# A nanobody against 4-carboxymuconolactone decarboxylase

The target was 4-carboxymuconolactone decarboxylase from Gammaproteobacteria, and the binder was a 122-residue nanobody. Every structure and binding outcome here was computed, not measured.

Target sequence: MSEKTYDSGLAIRHAMFGEEVTDRQIADASPFTRPIQDLVTEQCFGEVWSRPGLDRKTRSLATLCMLIGMGRSHELAIHVKGAVANGVTAQELSELMRHAAVYCGVPAAVGAAYTTDAALRELGISFGEGQA

Starting nanobody: EVQLQASGGGFVQPGGSLRLSCAASGSTSSFFFMGWFRQAPGKEREFVSAIQLEELGFSYYADSVKGRFTISRDNSKNTVYLQMNSLRAEDTATYYCAPFDVIQGRPSYDYWGQGTQVTVSS

Here is the predicted structure of the unmutated complex.
């Protein structure tokens, strides 16, 4: 592994999930969790997400579909925010929920829609609630 | 790189309305959101509103302007608007537009421009 691969992966994590959140997760890693945390930064983001064969927007849409199908609601909420950072639109997210209803079933799609809606509202709160 | 020009400011009485425009020139293909910010004298620049640069995209508003301001986009002119209704003295500020980093909650780069002055006098 090169420092360039780690640095590239970290830059992608920062862009998709925010600097503070990412740096906290990395700093909080224990000796037991450190190797997996490093693998996420280097191999997931630095080696896969960095590849030019699919752009980041397309990778986000694919990731959302997999998380919906697996029922991973916590990870779905995280990746909805990353998808918006990568240029996924409200219209595309709505279409994805419809698509999921056909291939994953209505209960999974309804759950995904509510999780997605909540994640989008969390982004809005970060801009508004602190201004009063 | 990209240049953004905010315009449409002016003097208005409390309760009045103004419509600000943000016109982009140069390459804008790498930005997904545009934001409006304002700065009153002696205060820090603060977030006002943001819109996703897509048809029917997300819109966000600071609590202080929600229900009074509407952000919109004209696809044919590649221009973002801020319709400001029910204006109050506290809305007096210089208004700026910039590409918006939705995850960081701040401008994507440090281009500020001169902005456009909005003055609400009682």
């Amino acid at each position: 592994m090169s420092e360039k691969t780690y640095d590239s992966g970290l830059a992608i994590r920062h862009a998709m999930f925010g600097e503070e959140v990412t740096d906290r997760q990395i700093a909080d890693a224990s000796p037991f969790t450190r190797p997996i945390q490093d693998l996420v930064t280097e191999q997931c983001f630095g080696e896969v997400w960095s590849r030019p064969g699919l752009d980041r927007k397309t990778r986000s849409l694919a990731t959302l579909c997999m998380l919906i199908g697996m029922g991973r609601s916590h990870e779905l909420a995280i990746h909805v925010k990353g998808a918006v950072a990568n240029g996924v639109t409200a219209q595309e997210l709505s279409e994805l929920m419809r698509h999921a209803a056909v291939y994953c079933g209505v209960p999974a799609a309804v759950g995904a829609a509510y999780t997605t809606d909540a994640a989008l509202r969390e982004l809005g709160i970060s801009f508004g609630e602190g201004q009063a | 790189e990209v240049q953004l020009q905010a315009s449409g400011g002016g003097f208005v009485q409390p309760g009045g309305s103004l419509r600000l425009s943000c016109a982009a020139s140069g390459s804008t293909s790498s930005f997904f959101f545009m934001g409006w910010f304002r700065q009153a004298p002696g205060k820090e620049r603060e977030f006002v509103s943001a819109i996703q640069l897509e048809e029917l995209g997300f819109s966000y508003y600071a609590d202080s302007v929600k229900g009074r301001f509407t952000i919109s986009r004209d696809n044919s002119k590649n221009t973002v608007y801020l319709q400001m209704n029910s204006l109050r003295a506290e809305d007096t500020a210089t208004y700026y537009c910039a590409p918006f980093d939705v995850i960081q909650g701040r401008p994507s780069y440090d281009y500020w421009g001169q902005g456009t002055q909005v003055t609400v006098s009682s």

Numbering runs sequentially along each chain, without an antibody scheme. The nanobody's CDR1 (F32, F33) and CDR2 (Q52, E54, F58) lay along target V84–A90, where a helix gives way to a loop. In CDR3, I103 rested on target M16, F17, K81 and A85, and R106 formed a salt bridge with target E19. Binder F47, Y60, F100 and V102 gathered around target F127.

## 1. F32N and L56G

Binder F32 lay against target N86 and G87, while L56 had no lasting contact. The predicted outcome was a gain in binding, and this variant became the baseline.

N32 only grazed the target, but G56 formed backbone hydrogen bonds with target A90 and Q91. Binder Y60 reached target E129, while Q104 lost its hydrogen bond to target H14. Glycine may have let CDR2 approach more closely, though either mutation could be responsible.

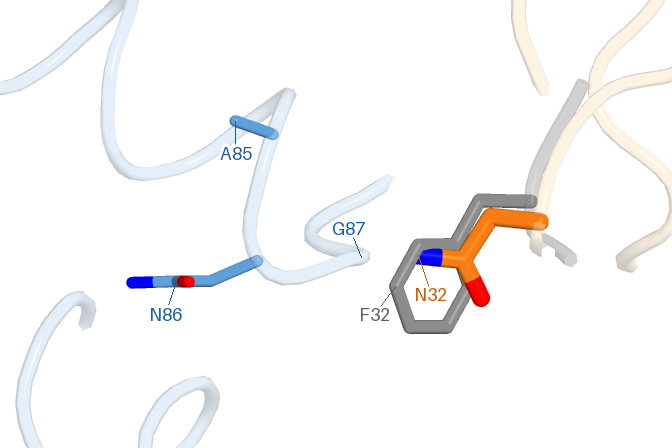
F32N beside target A85, N86 and G87, with the old side chain gray, the new one orange and target residues blue. Dashes in these pictures mark polar contacts in a single prediction; the discussion ignores those that don't recur across predictions.

## 2. G56W and F100I

Binder G56 made those backbone bonds, and F100 touched target F127. In predicted binding, this variant was far inferior to the baseline.

No reliable pose emerged. Tryptophan may have crowded CDR2, or isoleucine may have been a poor substitute for an aromatic ring against target F127.

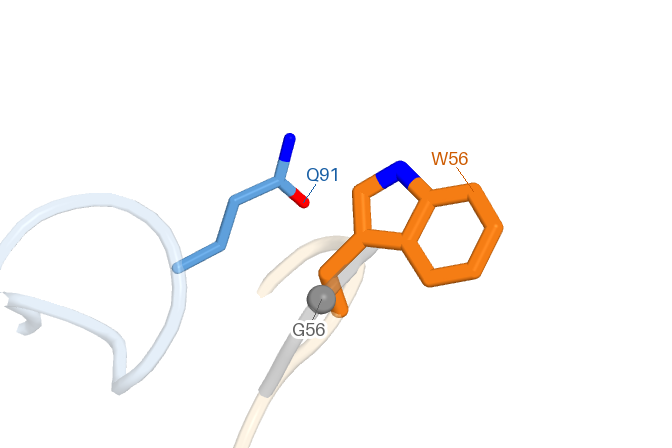
G56W near target Q91.

## 3. N32P and F33P

Binder N32 brushed target A85–G87, and F33 rested on target V84. The pair was classed as strongly affinity-reducing in the prediction.

The nanobody could not be placed with confidence. Consecutive prolines restrict the backbone and remove its hydrogen-bond donors, so they may have distorted CDR1.

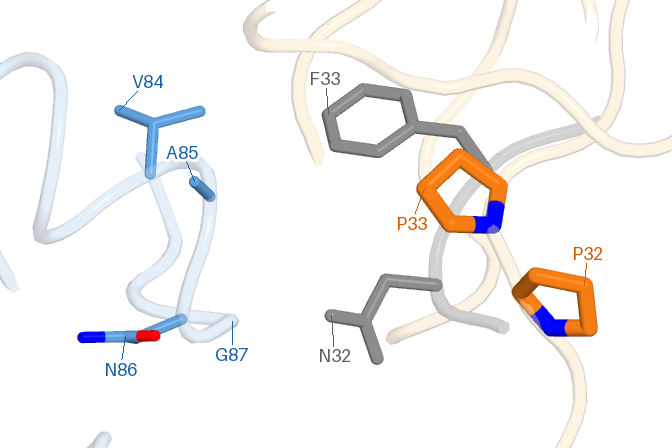
N32P and F33P laid onto the earlier pose, near target V84–G87.

## 4. E54P and I103M

Binder E54 skimmed target T89, while I103 sat against target M16, F17, K81 and A85. With these mutations, predicted binding went up, and both were carried forward.

P54 settled on target T89, and M103 traded target A85 for A15. Binder N32 now leaned on target N86 and G87, and Q52 gained a hydrogen bond to the target V84 backbone. Binder G56's backbone bonds and Y60's contact with target E129 disappeared. Proline may have steadied CDR2, and flexible methionine may have fitted its largely nonpolar patch better.

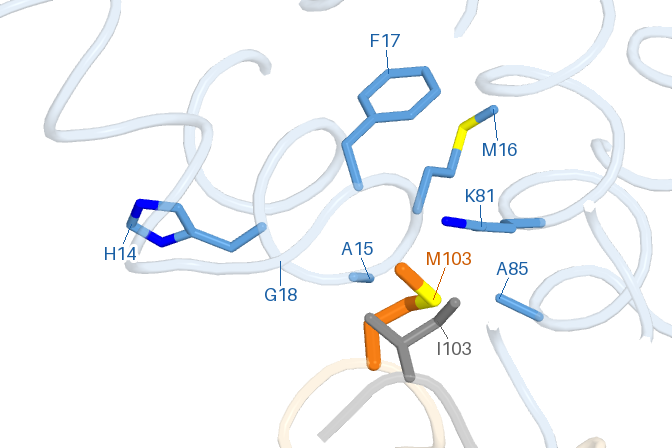
I103M among target H14–G18, K81 and A85.

## 5. E55F and G105S

Binder E55 and G105 had only glancing contact with target T89 and F127, respectively. The mutations were expected to weaken binding greatly.

No dependable pose was found, and such slight earlier contacts do not explain why.

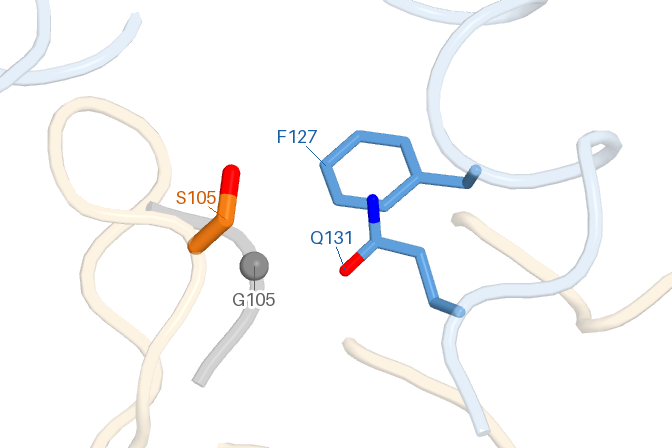
G105S laid onto the earlier pose, near target F127 and Q131.

## 6. V102W and R106G

Binder V102 nestled among target A85, L123 and F127, and R106 paired with target E19. These mutations yielded a much looser binder in the model.

The complex had no convincing arrangement. Tryptophan was plausibly too large for the space valine filled, while glycine removed the charge needed for the salt bridge.

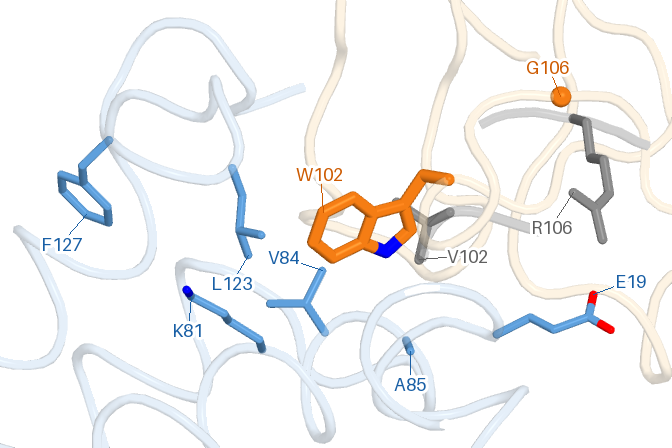
V102W and R106G near target E19, A85, L123 and F127.

## 7. F31I and G105R

Binder F31 had no persistent contact, and G105 just grazed target F127. The computed outcome was a loss of binding, so the baseline stood.

I31 also stayed clear of the target, while R105 packed against and hydrogen-bonded to target S126. However, binder N32 lost target N86, and binder Y60 and V102 lost target L123. These losses may have outweighed the new bond.

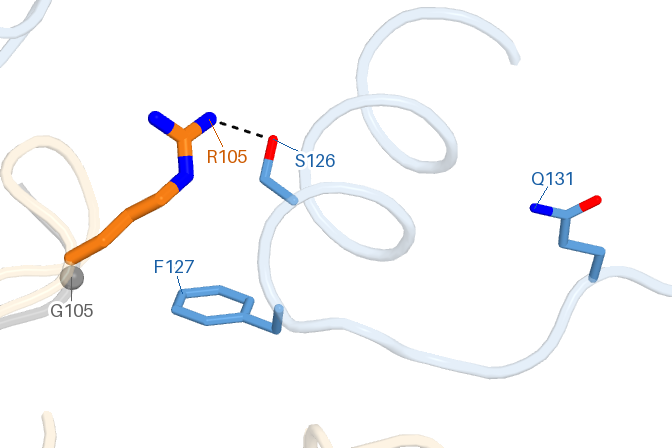
G105R near target S126, F127 and Q131.

## 8. G57I and F58E

Binder G57 brushed target T89, while F58 covered target V84, T89, A90 and L120. For modelled binding, the variant fell far below the baseline.

No trustworthy pose resulted. A charged glutamate would be costly to bury on this mostly hydrophobic surface, and isoleucine may have strained the loop.

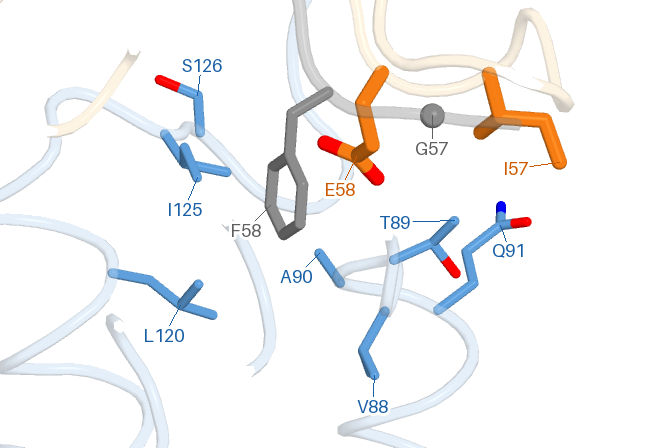
G57I and F58E near target V88–Q91 and L120.

## 9. F58Y and G105N

Binder F58 occupied the same hydrophobic patch, and G105 lay at the edge of target F127. The prediction classed this pair as strongly affinity-reducing.

Y58 kept target A90 and L120 but lost V84 and T89, and N105 found no steady partner. Binder P54 also left target T89, and Y60 left target L123 and G124. Tyrosine's hydroxyl may have disturbed a snug fit, although G105N could have contributed.

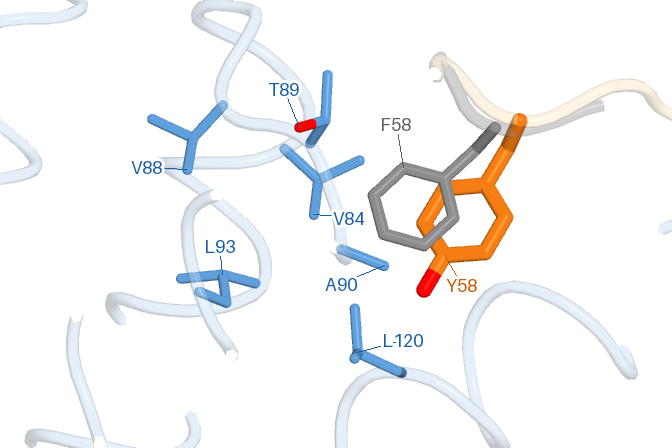
F58Y among target V84, T89, A90 and L120.

## 10. E55D and F100H

Binder E55 hardly reached target T89, and F100 rested on target F127. With the mutations in place, predicted binding dropped sharply.

The pose shifted, with D55 touching target T89 and H100 making no lasting contact. Binder F58 gained target L93 and I125. Binder N32 left target N86 and G87 and hydrogen-bonded to the target V84 backbone, while Q52 lost its bond there. The more polar histidine perhaps failed to hold target F127.

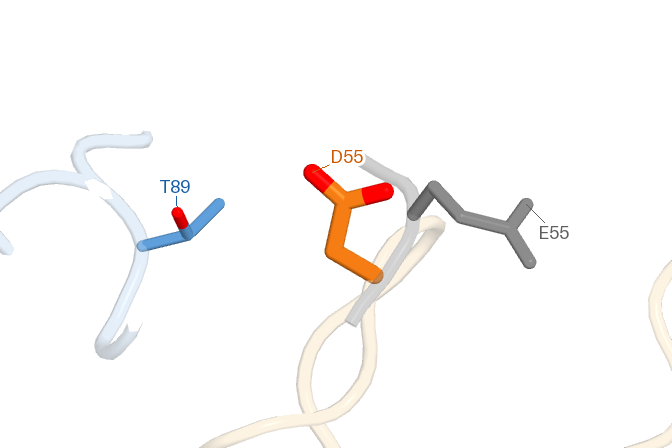
E55D beside target T89.

## 11. D101E and V102N

Binder D101 skimmed target A15, while V102 contacted target A85, L123 and F127. The pair was expected to weaken binding severely.

No confident placement was obtained. Asparagine is close to valine in size, but its amide probably suited these nonpolar neighbors poorly. The effect of D101E could not be separated.

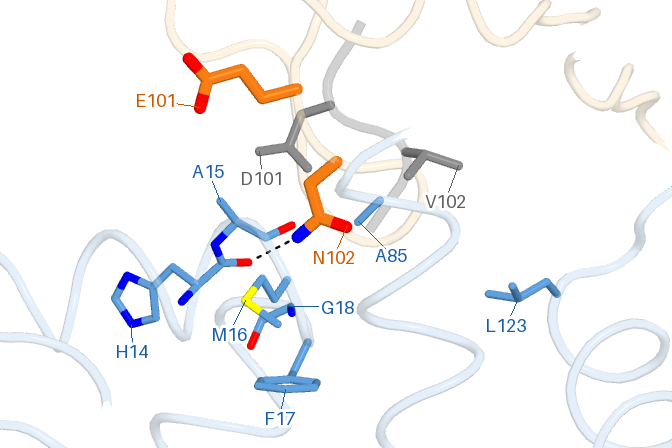
D101E and V102N near target A15, A85 and L123.

## 12. M34I and G105R

Binder M34 had no steady target contact, and G105 only brushed target F127. The mutations yielded a tighter binder by prediction, and both joined the baseline.

I34 remained off the interface. R105 hydrogen-bonded to the side chain and backbone of target S126 and lay against both S126 and F127. Binder V102 lost target L123, and Q104 lost a hydrogen bond to the target E19 backbone.

G105R had fared worse alongside F31I, so the accompanying mutation mattered. F31I may have been harmful, or M34I may have helped position the loops from within.

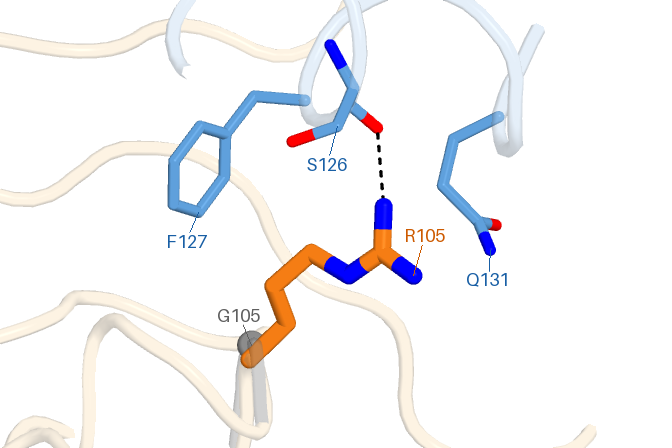
G105R beside target S126, F127 and Q131.

## 13. Q52Y and M103F

Binder Q52 hydrogen-bonded to the backbone of target V84 and V88, and M103 rested on target A15–F17 and K81. The predicted outcome was a large loss of binding.

There was no reliable pose to inspect. Tyrosine probably could not reproduce glutamine's bonds, and a rigid ring may have fitted methionine's site badly.

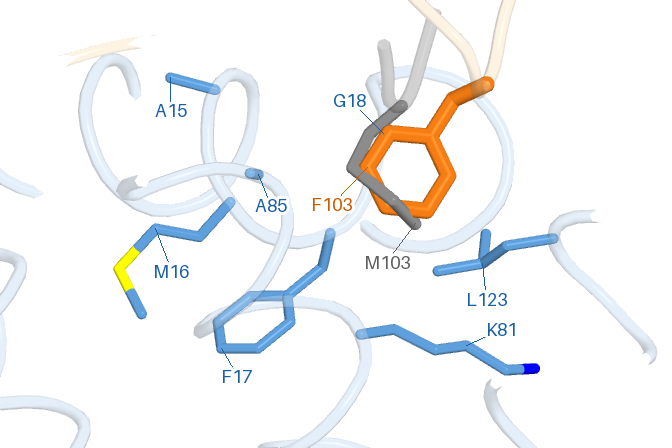
M103F near target A15–G18, K81 and A85.

## 14. F58M and M103T

Binder F58 spanned target V84, T89, A90 and L120, while M103 reached target A15–F17 and K81. In computed binding, this variant was far inferior to the baseline.

M58 and binder P54 both lost target T89. T103 hydrogen-bonded to the target H14 backbone but gave up target A15 and K81. The new bond apparently could not compensate for thinner packing.

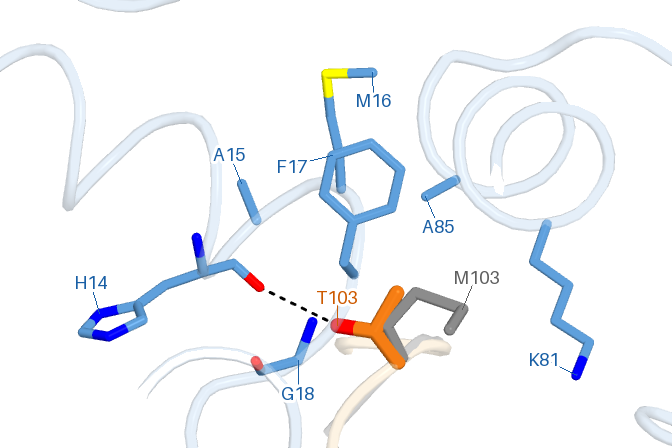
M103T among target H14–G18, K81 and A85.

## 15. Q52V and G56Q

Binder Q52 held the backbone of target V84 and V88 and touched target G87, while G56 grazed target T89. The prediction classed the pair as strongly affinity-reducing.

No credible pose emerged. Valine's side chain cannot form hydrogen bonds, and glutamine may have hindered a turn that favored glycine.

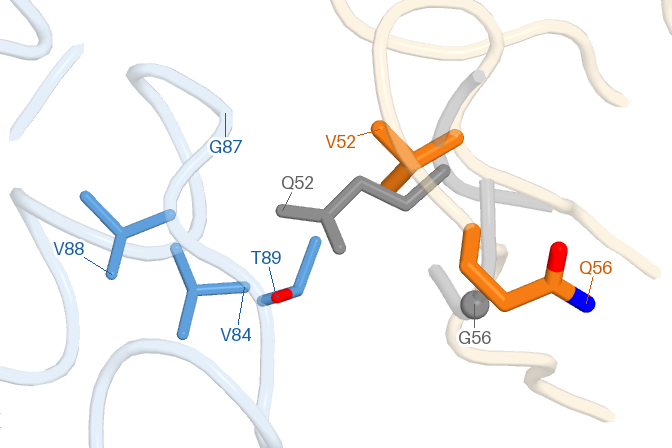
Q52V and G56Q laid onto the earlier pose, near target V84 and G87–T89.

## The best design and what the target favors

Variant 12 was the best overall, carrying F32N, M34I, E54P, L56G, I103M and G105R. Its predicted binding was far better than the starting design's, with moderate confidence in the interface.

Final nanobody: EVQLQASGGGFVQPGGSLRLSCAASGSTSSFNFIGWFRQAPGKEREFVSAIQLPEGGFSYYADSVKGRFTISRDNSKNTVYLQMNSLRAEDTATYYCAPFDVMQRRPSYDYWGQGTQVTVSS

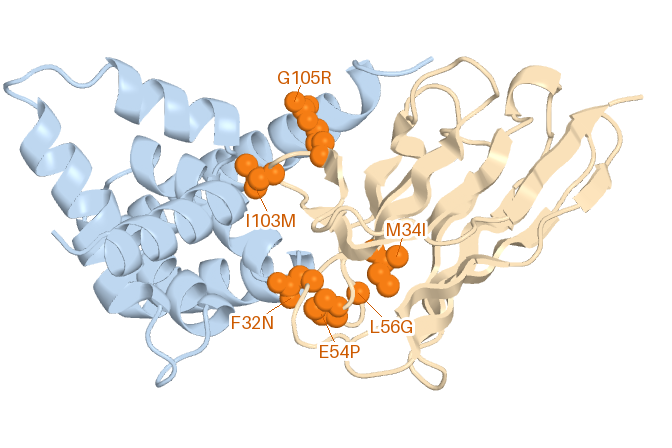
The final complex, with the target pale blue, the binder pale orange and the changed side chains as orange spheres.

Because mutations came in pairs, single-position preferences remain inferences. The predictions favor phenylalanine at binder position 58 over target V84, A90 and L120, and flexible, hydrophobic M103 against target A15–F17 and K81. Around target F127, they favor binder F47, Y60 and F100, with a small nonpolar side chain at 102.

Along the target's V84–T89 stretch, they favor the amides of binder N32 and Q52, which hydrogen-bond to its backbone, together with F33, P54 and a compact G56. Binder R106 complements target E19, and R105 can engage target S126, although that mutation succeeded only alongside M34I.

The predictions argue against polar replacements at binder 58, 100, 102 and 103, larger rings at 56, 102 and 103, consecutive prolines in CDR1, and giving up hydrophobic packing for a new hydrogen bond.